The target is a molybdopterin oxidoreductase from Hyphomicrobiales, or possibly one domain of it. The binder is a nanobody, numbered sequentially along its chain.

Target sequence: MMARVIHAIQCIGCPIGCGGEVAVEDGVVAAMTGFTCNKGLAYAAEEVVAPKRMVTTTVRVSGGGLPLLPVVSATPVPKERIFDCLSLLRGVAVEAPVAEGAIIVADALGLGVDFRAARDISLAQ

Starting nanobody: QVQLVESGGGLVQVGGSLRLSCVVSGSFSSNAIMGWYRQAPGKRREMVADITSNGIAFYAGSVKGRFTISRDNAKKTSYLQMNNVKPEDTGVYYCRLTLIYSYWGQGTQVTVSS

Predicted starting complex, target first:
């Protein structure tokens, strides 16, 4: 049994900002209406079937002047894997010092996404 | 340097069980993440399971409920218990050690036969 679900999507891919509807059947785009450019079509299709988001959180630091290090994903994380990434990073600890931009977790959960330090953390006094 | 050695691979019947082990030698952070990844012929390497140093485990949806990852920090060893195996579980299984850097084993073949 195929079920069609309609999503209303506002495009953020161009200055016009067109909006429309995307029909999805069994996880596949079946139809799109209302979009005026190829960027809007591509954005809407990806948003409904493969949405991704940048992720920020903190990890524990030992030996540092601060006990928590903010980290950010280097690239967007698939929306359905964000909670897994947050849970993974809650189990991660690193040792000071840490340089801003340093990789903290490489290729998290095999997603091809690195998590990087969002600030420096020096050794504790 | 860090070396990872997998063992326990082989032939297993559909519905059967197999236990993989990975022993890590060398100097590495006790905070490292241990994991198991697999690659079937003609496919990309995929995550099977990861486990943090304090025991939080993650699984691919295709193996959840059937596979269990565990680790023994004192022995520097991770284990993958594979239960109720299916034909799609066939592939080369690699252990992984990661945090800032990723280290990989050479892989062990698992073949599921009917």
């Amino acid at each position: 049994m195929m079920a069609r679900v309609i999503h209303a999507i506002q495009c953020i891919g161009c200055p016009i900002g067109c909006g429309g509807e995307v029909a999805v059947e069994d996880g596949v785009v079946a139809a799109m209406t209302g979009f005026t450019c190829n960027k809007g079509l591509a954005y809407a299709a990806e948003e409904v079937v493969a949405p991704k988001r940048m992720v920020t959180t903190t990890v524990r630091v030992s030996g540092g002047g601060l006990p928590l290090l903010p980290v950010v994903s280097a690239t967007p994380v698939p929306k359905e894997r964000i909670f897994d990434c947050l849970s993974l990073l809650r189990g991660v600890a690193v040792e000071a010092p840490v340089a801003e931009g340093a990789i903290i977790v490489a290729d998290a959960l095999g997603l091809g996404v690195d998590f990087r330090a969002a600030r420096d953390i020096s050794l504790a006094q | 340097q860090v070396q990872l050695v997998e063992s326990g691979g082989g032939l297993v019947q559909v519905g059967g069980s197999l236990r993989l082990s990975c022993v890590v030698s060398g100097s590495f952070s006790s905070n490292a993440i241990m994991g198991w990844y697999r690659q079937a012929p003609g496919k990309r390497r995929e995550m099977v399971a990861d486990i943090t140093s304090n025991g939080i485990a993650f699984y691919a949806g295709s193996v959840k409920g059937r596979f269990t990852i565990s680790r023994d920090n004192a022995k520097k060893t991770s284990y993958l218990q594979m239960n109720n195996v299916k034909p799609e579980d066939t592939g080369v299984y690699y252990c992984r050690l990661t945090l800032i850097y990723s280290y990989w084993g050479q892989g062990t073949q698992v073949t599921v036969s009917s």

The site on the target spans a helical stretch that includes D84, S87, L88 and G91, and loop residues from V92 to V94 and from I103 to G110. All structures and binding effects described here are computed predictions, not measurements. Each design mutates the working design, the best one so far, and is compared with it.

## Design 1: T52P

The binder's T52, in CDR2, only grazes the target's L88 and G91. What is the predicted binding consequence of T52P?

Result: Decline, and a steep one. The variant has no reliable modelled placement on the target. Proline restricts the backbone and removes its NH group, which may distort CDR2.

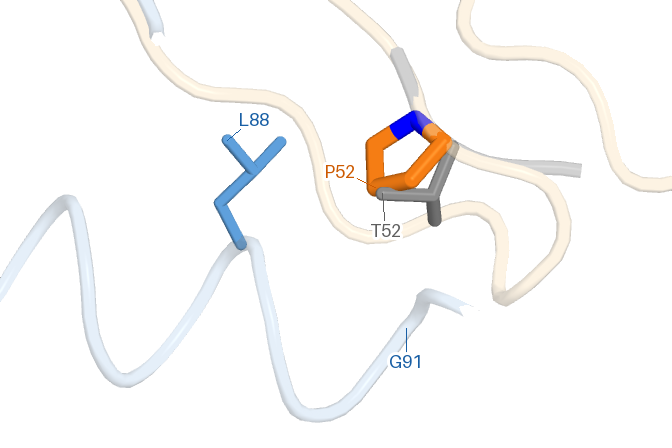
T52P overlaid on the working design near target L88 and G91, with the old side chain gray, the new one orange and target residues blue. Each close-up shows one of several predicted models, with close polar atoms joined by dashes; the text counts only contacts that most of the models share.

## Design 2: R96L

In CDR3, R96 hydrogen-bonds to the backbone of target A106 and D107, and also lies against D107 in a salt bridge. Might you tell me whether R96L is predicted to make a weaker binder?

Result: Yes, a far weaker one. No trustworthy complex emerges. Leucine has neither a charge nor side-chain hydrogen-bond donors, so it probably cannot hold this loop.

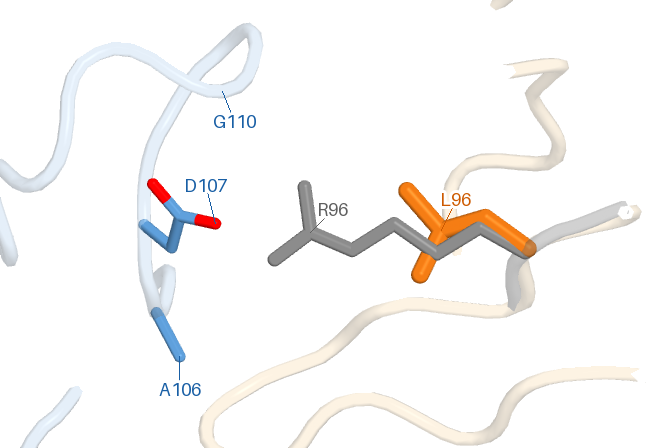
R96L overlaid on the working design, with target A106, D107 and G110.

## Design 3: L99K

L99, also in CDR3, rests against target V92 and makes a backbone-to-backbone hydrogen bond with A106. What does L99K do to predicted affinity?

Result: It leaves it about the same. K99 keeps the A106 bond and trades the V92 contact for a hydrogen bond to the backbone of A93, while the binder's T98 gains one to the backbone of A106. These gains may offset the lost packing.

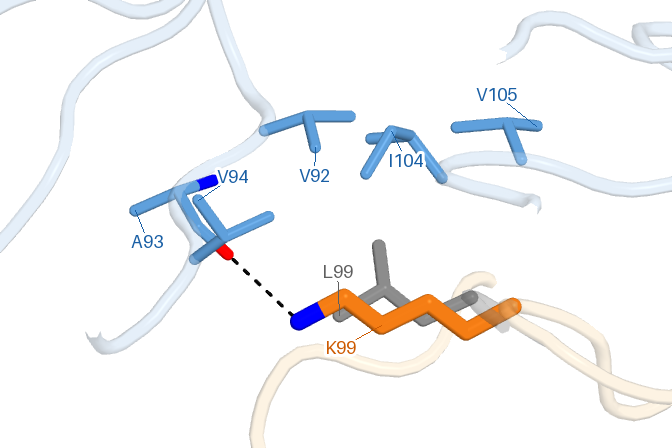
L99K beside target V92, A93, V94, I104 and V105.

## Design 4: F58Y

The ring of F58, in CDR2, sits against target D84, S87, L88 and L109. True or false: F58Y strengthens predicted binding.

Result: False; it gets much weaker. The nanobody's position on the target becomes uncertain. Tyrosine adds only a hydroxyl, which suggests that this spot lacks the room or a suitable partner for it.

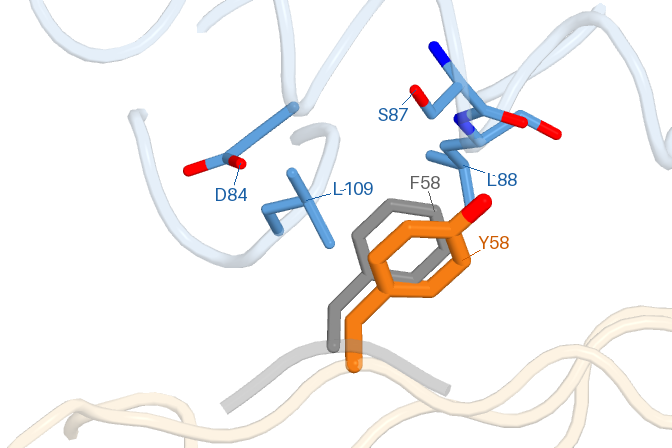
F58Y among target D84, S87, L88 and L109.

## Design 5: L99F

L99 again starts with its contact to target V92 and its backbone bond to A106. Which word describes the predicted change in binding with L99F?

Result: None, essentially. F99 leans on V94 instead of V92 and keeps the backbone bond, and the binder's T98 gains a hydrogen bond to the backbone of A106. One hydrophobic contact seems to stand in for another.

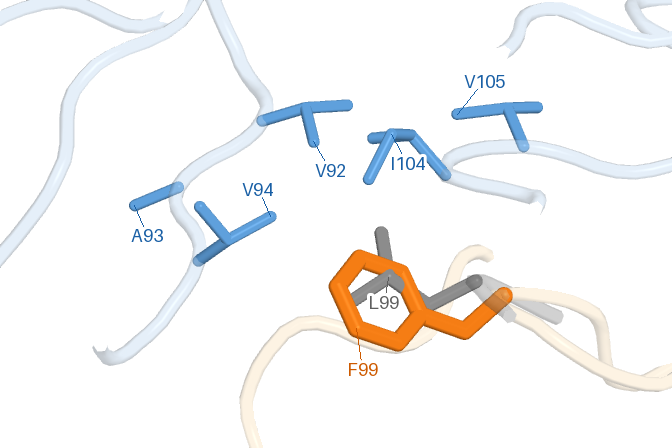
L99F beside target V92, A93, V94, I104 and V105.

## Design 6: I56F

I56, in CDR2, just brushes target S87. I was wondering, does I56F weaken predicted binding?

Result: Not weaker, just about equivalent. F56 makes no lasting contact with the target. The position appears to lie at the rim, where extra hydrophobic bulk has little to meet.

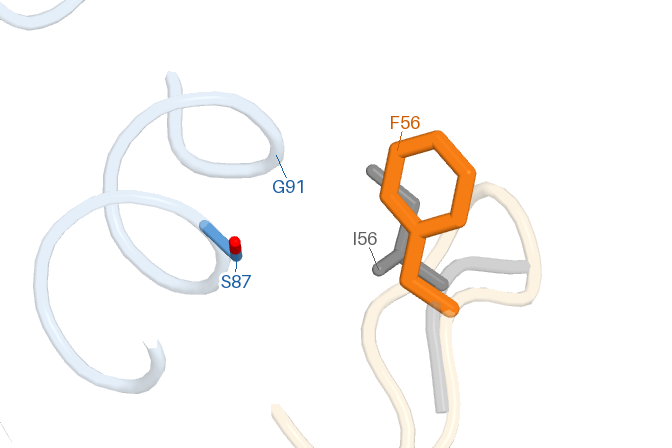
I56F near target S87 and G91.

## Design 7: D50Y

D50, in CDR2, lies against target L109. Tell me what D50Y does to predicted affinity.

Result: It lowers it sharply. The variant finds no dependable binding arrangement. A ring might seem a better partner for leucine than an acid is, but tyrosine is much larger and may crowd the target's loop.

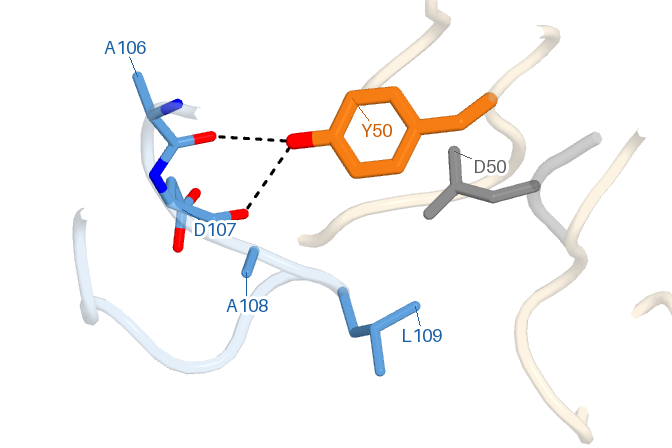
D50Y beside target A106, D107, A108 and L109.

## Design 8: I33T

I33, in CDR1, nestles against target L88. True or false: I33T is predicted to strengthen binding.

Result: False; binding gets weaker. T33 still meets L88, and the binder's T52 now does too, so no missing contact explains the drop. The smaller, more polar threonine may simply cover the leucine less well.

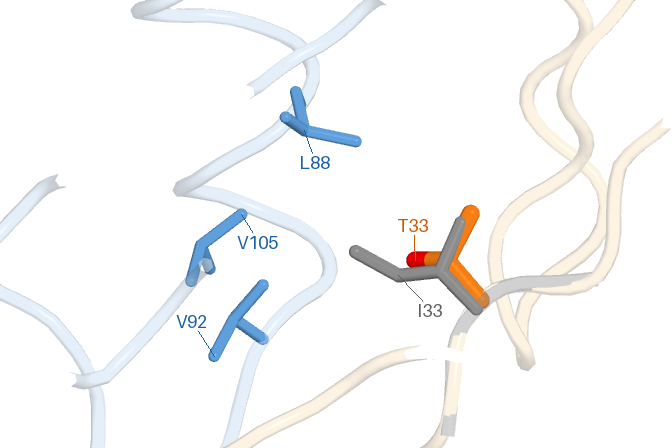
I33T beside target L88, V92 and V105.

## Design 9: T52R

T52 makes only glancing contact with target L88 and G91. What, is the predicted effect of T52R on binding?

Result: Decline, a large one. The model cannot place this variant with any certainty. A long, charged side chain probably fits poorly against the nonpolar surface of a leucine and a glycine.

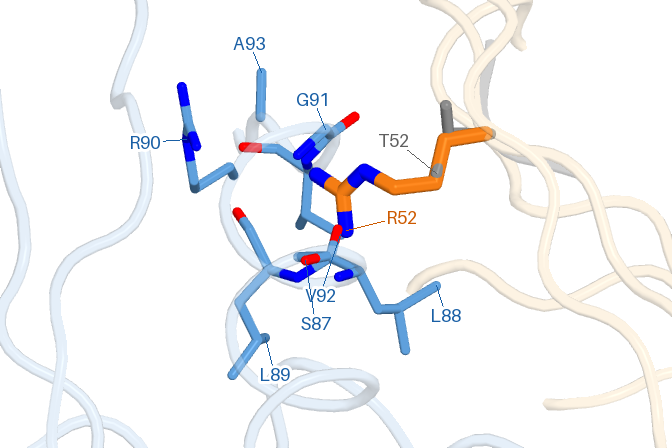
T52R overlaid on the working design, with the target stretch from S87 to A93.

## Design 10: F58E

F58 spans target D84, S87, L88 and L109. Could you tell me whether F58E gives a weaker binder in the prediction?

Result: Yes, much weaker. No well-defined complex is predicted. Glutamate removes the ring from the leucines and would bring a negative charge near D84. Together with F58Y, this suggests that the spot favors a wholly nonpolar side chain.

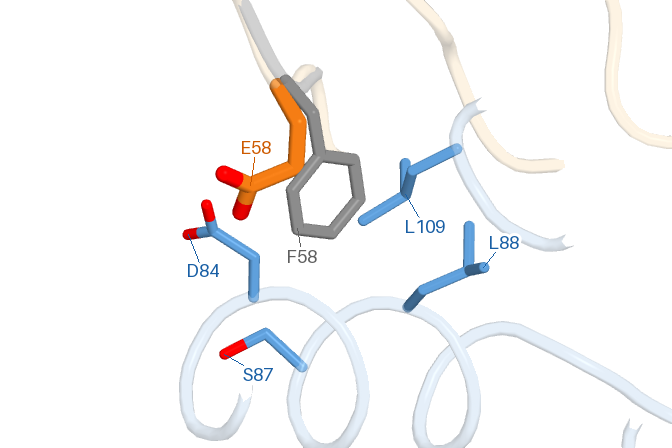
F58E overlaid on the working design, with target D84, S87, L88 and L109.

## Design 11: R96G

R96 bonds to the backbone of target A106 and D107 and pairs with the charge of D107. How does R96G affect predicted affinity?

Result: It lowers it greatly. The modelled binding position is unreliable. Glycine gives up every interaction of the side chain and may also loosen the base of CDR3.

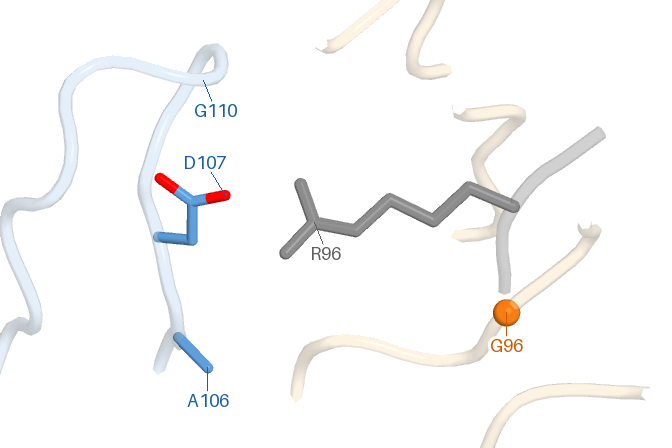
R96G near target A106, D107 and G110.

## Design 12: R96Y

The starting point is again R96, with its hydrogen bonds to the target's A106 and D107 backbone and its salt bridge to D107. True or false: R96Y improves predicted binding.

Result: False; it becomes far weaker. The variant has no convincing fit to the target. Tyrosine offers bulk and a hydroxyl, but these apparently cannot replace arginine's charged tip with its several hydrogen-bond donors.

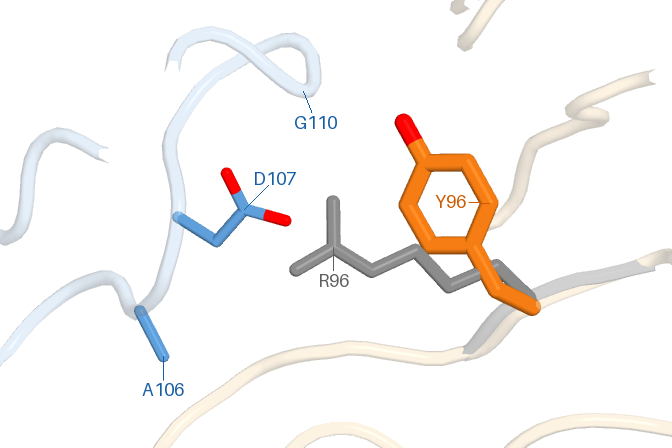
R96Y overlaid on the working design, with target A106, D107 and G110.

## Design 13: T52I

T52 sits just within reach of target L88 and G91. Describe the predicted binding consequence of T52I.

Result: Improvement, and a large one. I52 packs firmly against L88 and G91, and the binder's I33 gains contact with V92. Isoleucine keeps threonine's branched shape but is larger and nonpolar, so it probably fills the space beside the glycine without proline's backbone constraint or arginine's charge. T52I is carried forward into the working design.

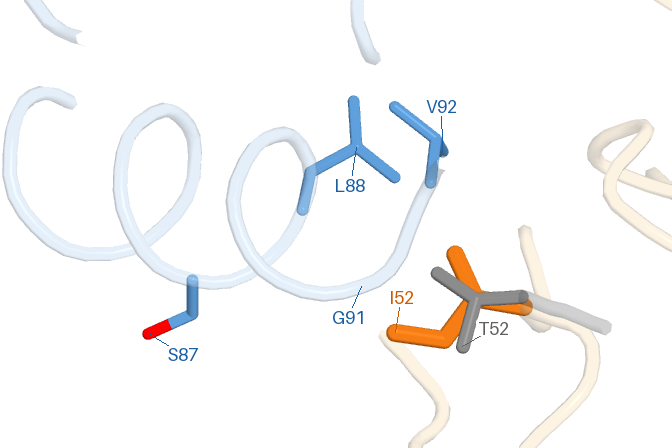
T52I beside target S87, L88, G91 and V92.

## Design 14: L99F

With I52 in place, L99 lies against both V92 and V94 of the target. I wonder whether L99F is predicted to weaken binding in this setting?

Result: Yes, it makes a weaker binder. F99 touches V92 and V105 and forms a backbone bond with A106, but leaves V94. Elsewhere, the binder's Y37 gains contact with L109 while I33 loses V92. The ring, tolerated earlier, may now disturb the closer fit that came with I52.

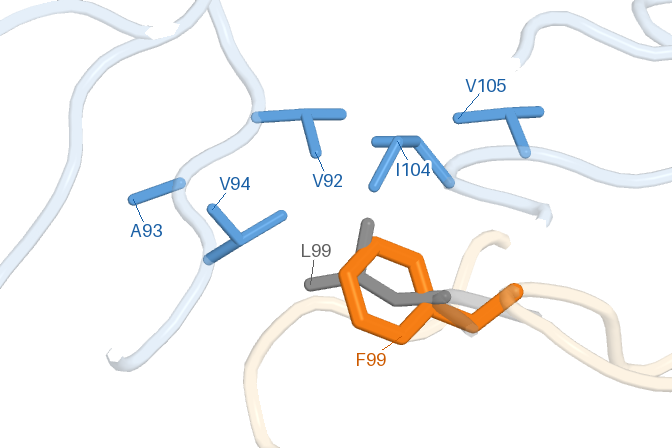
L99F in the I52 background, beside target V92, A93, V94, I104 and V105.

## Design 15: I100L

I100, in CDR3, touches target I104 and shares a backbone-to-backbone hydrogen bond with it. Tell me what I100L does to predicted affinity.

Result: It leaves it essentially unchanged. L100 keeps both interactions. The hydrogen bond needs no particular side chain, and leucine probably offers much the same nonpolar surface.

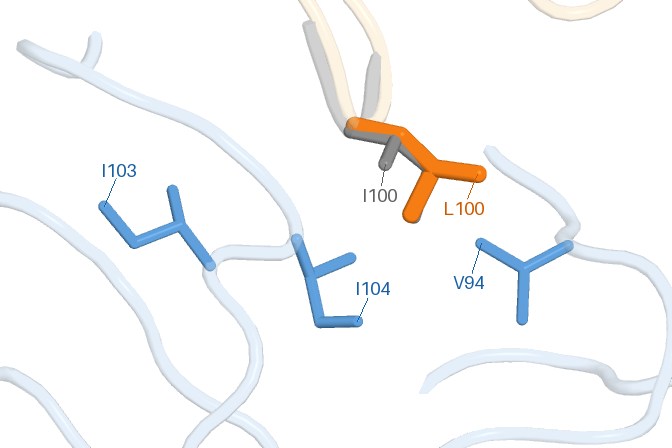
I100L beside target V94, I103 and I104.

## Design 16: S29V

S29, in CDR1, skims target A93. True or false: S29V strengthens predicted binding.

Result: False; binding weakens. V29 has no consistent contact with the target, and the binder's N31 loses its contact with A93. The branched valine may shift CDR1, so that the cost falls on a neighbor.

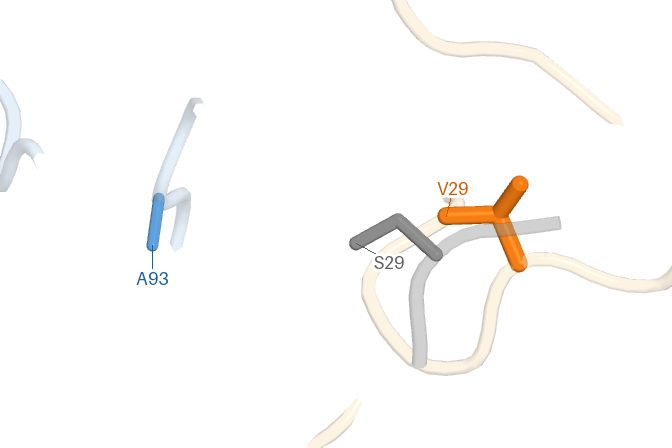
S29V near target A93.

## Design 17: R96K

In the current working design, R96 hydrogen-bonds to the backbone of target A106 and D107, without the earlier salt bridge. Which verdict sums up the predicted effect of R96K on binding?

Result: Decline, by a wide margin. K96 hardly reaches A106 and D107, and the binder's L99 loses contact with V92. Lysine keeps the positive charge, so the position likely depends on arginine's reach and its flat array of hydrogen-bond donors, which none of the replacements supplies.

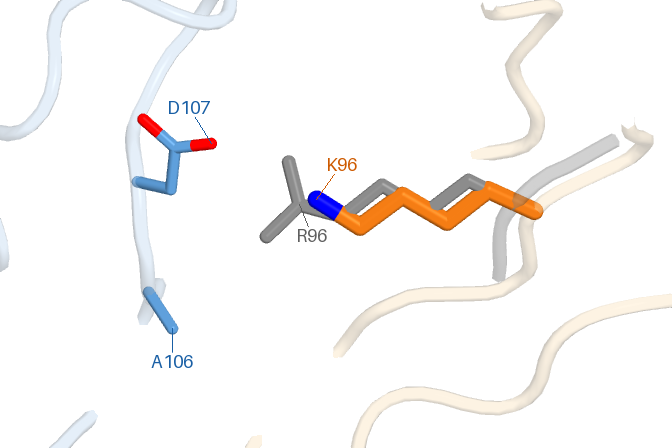
R96K beside target A106 and D107.

## Design 18: N31Y

N31, in CDR1, rests on target A93. Might you tell me whether N31Y is predicted to make this a weaker binder?

Result: Not weaker; stronger, in fact. Y31 keeps the A93 contact and extends to V92. Its broad ring probably covers these nonpolar residues better than the small, polar asparagine does. N31Y is carried forward.

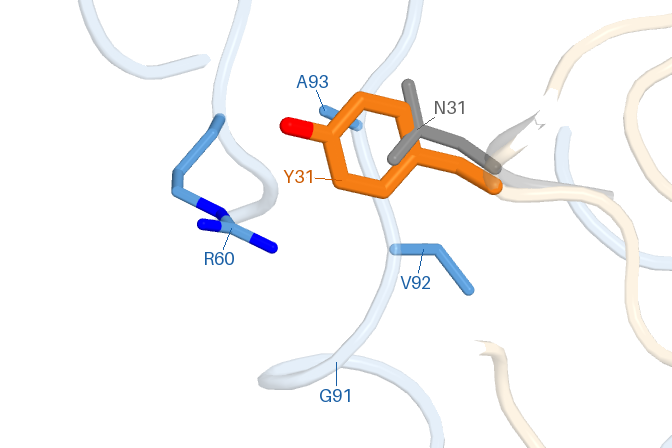
N31Y beside target R60, G91, V92 and A93.

## The final design

The best design overall combines T52I and N31Y. It is predicted to bind far better than the starting nanobody, and its interface is modelled with confidence.

Final nanobody: QVQLVESGGGLVQVGGSLRLSCVVSGSFSSYAIMGWYRQAPGKRREMVADIISNGIAFYAGSVKGRFTISRDNAKKTSYLQMNNVKPEDTGVYYCRLTLIYSYWGQGTQVTVSS

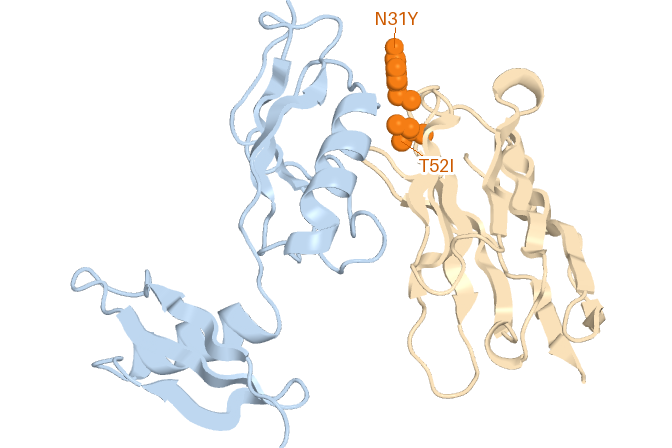
The whole final complex, with the target pale blue, the binder pale orange and the side chains that differ from the start as orange spheres.

## What this target wants

The predictions favor nonpolar cover for the target's surface from L88 to V94. On the binder, that means isoleucine at 52 against L88 and G91, isoleucine at 33 against L88, V92 and V105, and tyrosine at 31 over V92 and A93. Phenylalanine at 58 bridges the helix and L109. The binder's D50 and M47 also meet L109, and Y37 bonds to the backbone of G110, though M47 and Y37 are untested.

In CDR3, the predictions favor arginine at 96 for its hydrogen bonds to the target's A106 and D107 backbone; even lysine is no substitute. Leucine suits 99, against V92 and V94. Position 100, whose backbone pairs with I104, accepts isoleucine or leucine, and a ring at 56 makes little difference.

The predictions argue against proline or arginine at 52, tyrosine or glutamate at 58, tyrosine at 50, threonine at 33 and valine at 29. They also disfavor phenylalanine at 99 once I52 is present, so a mutation tolerated in one design needs checking again after the interface changes.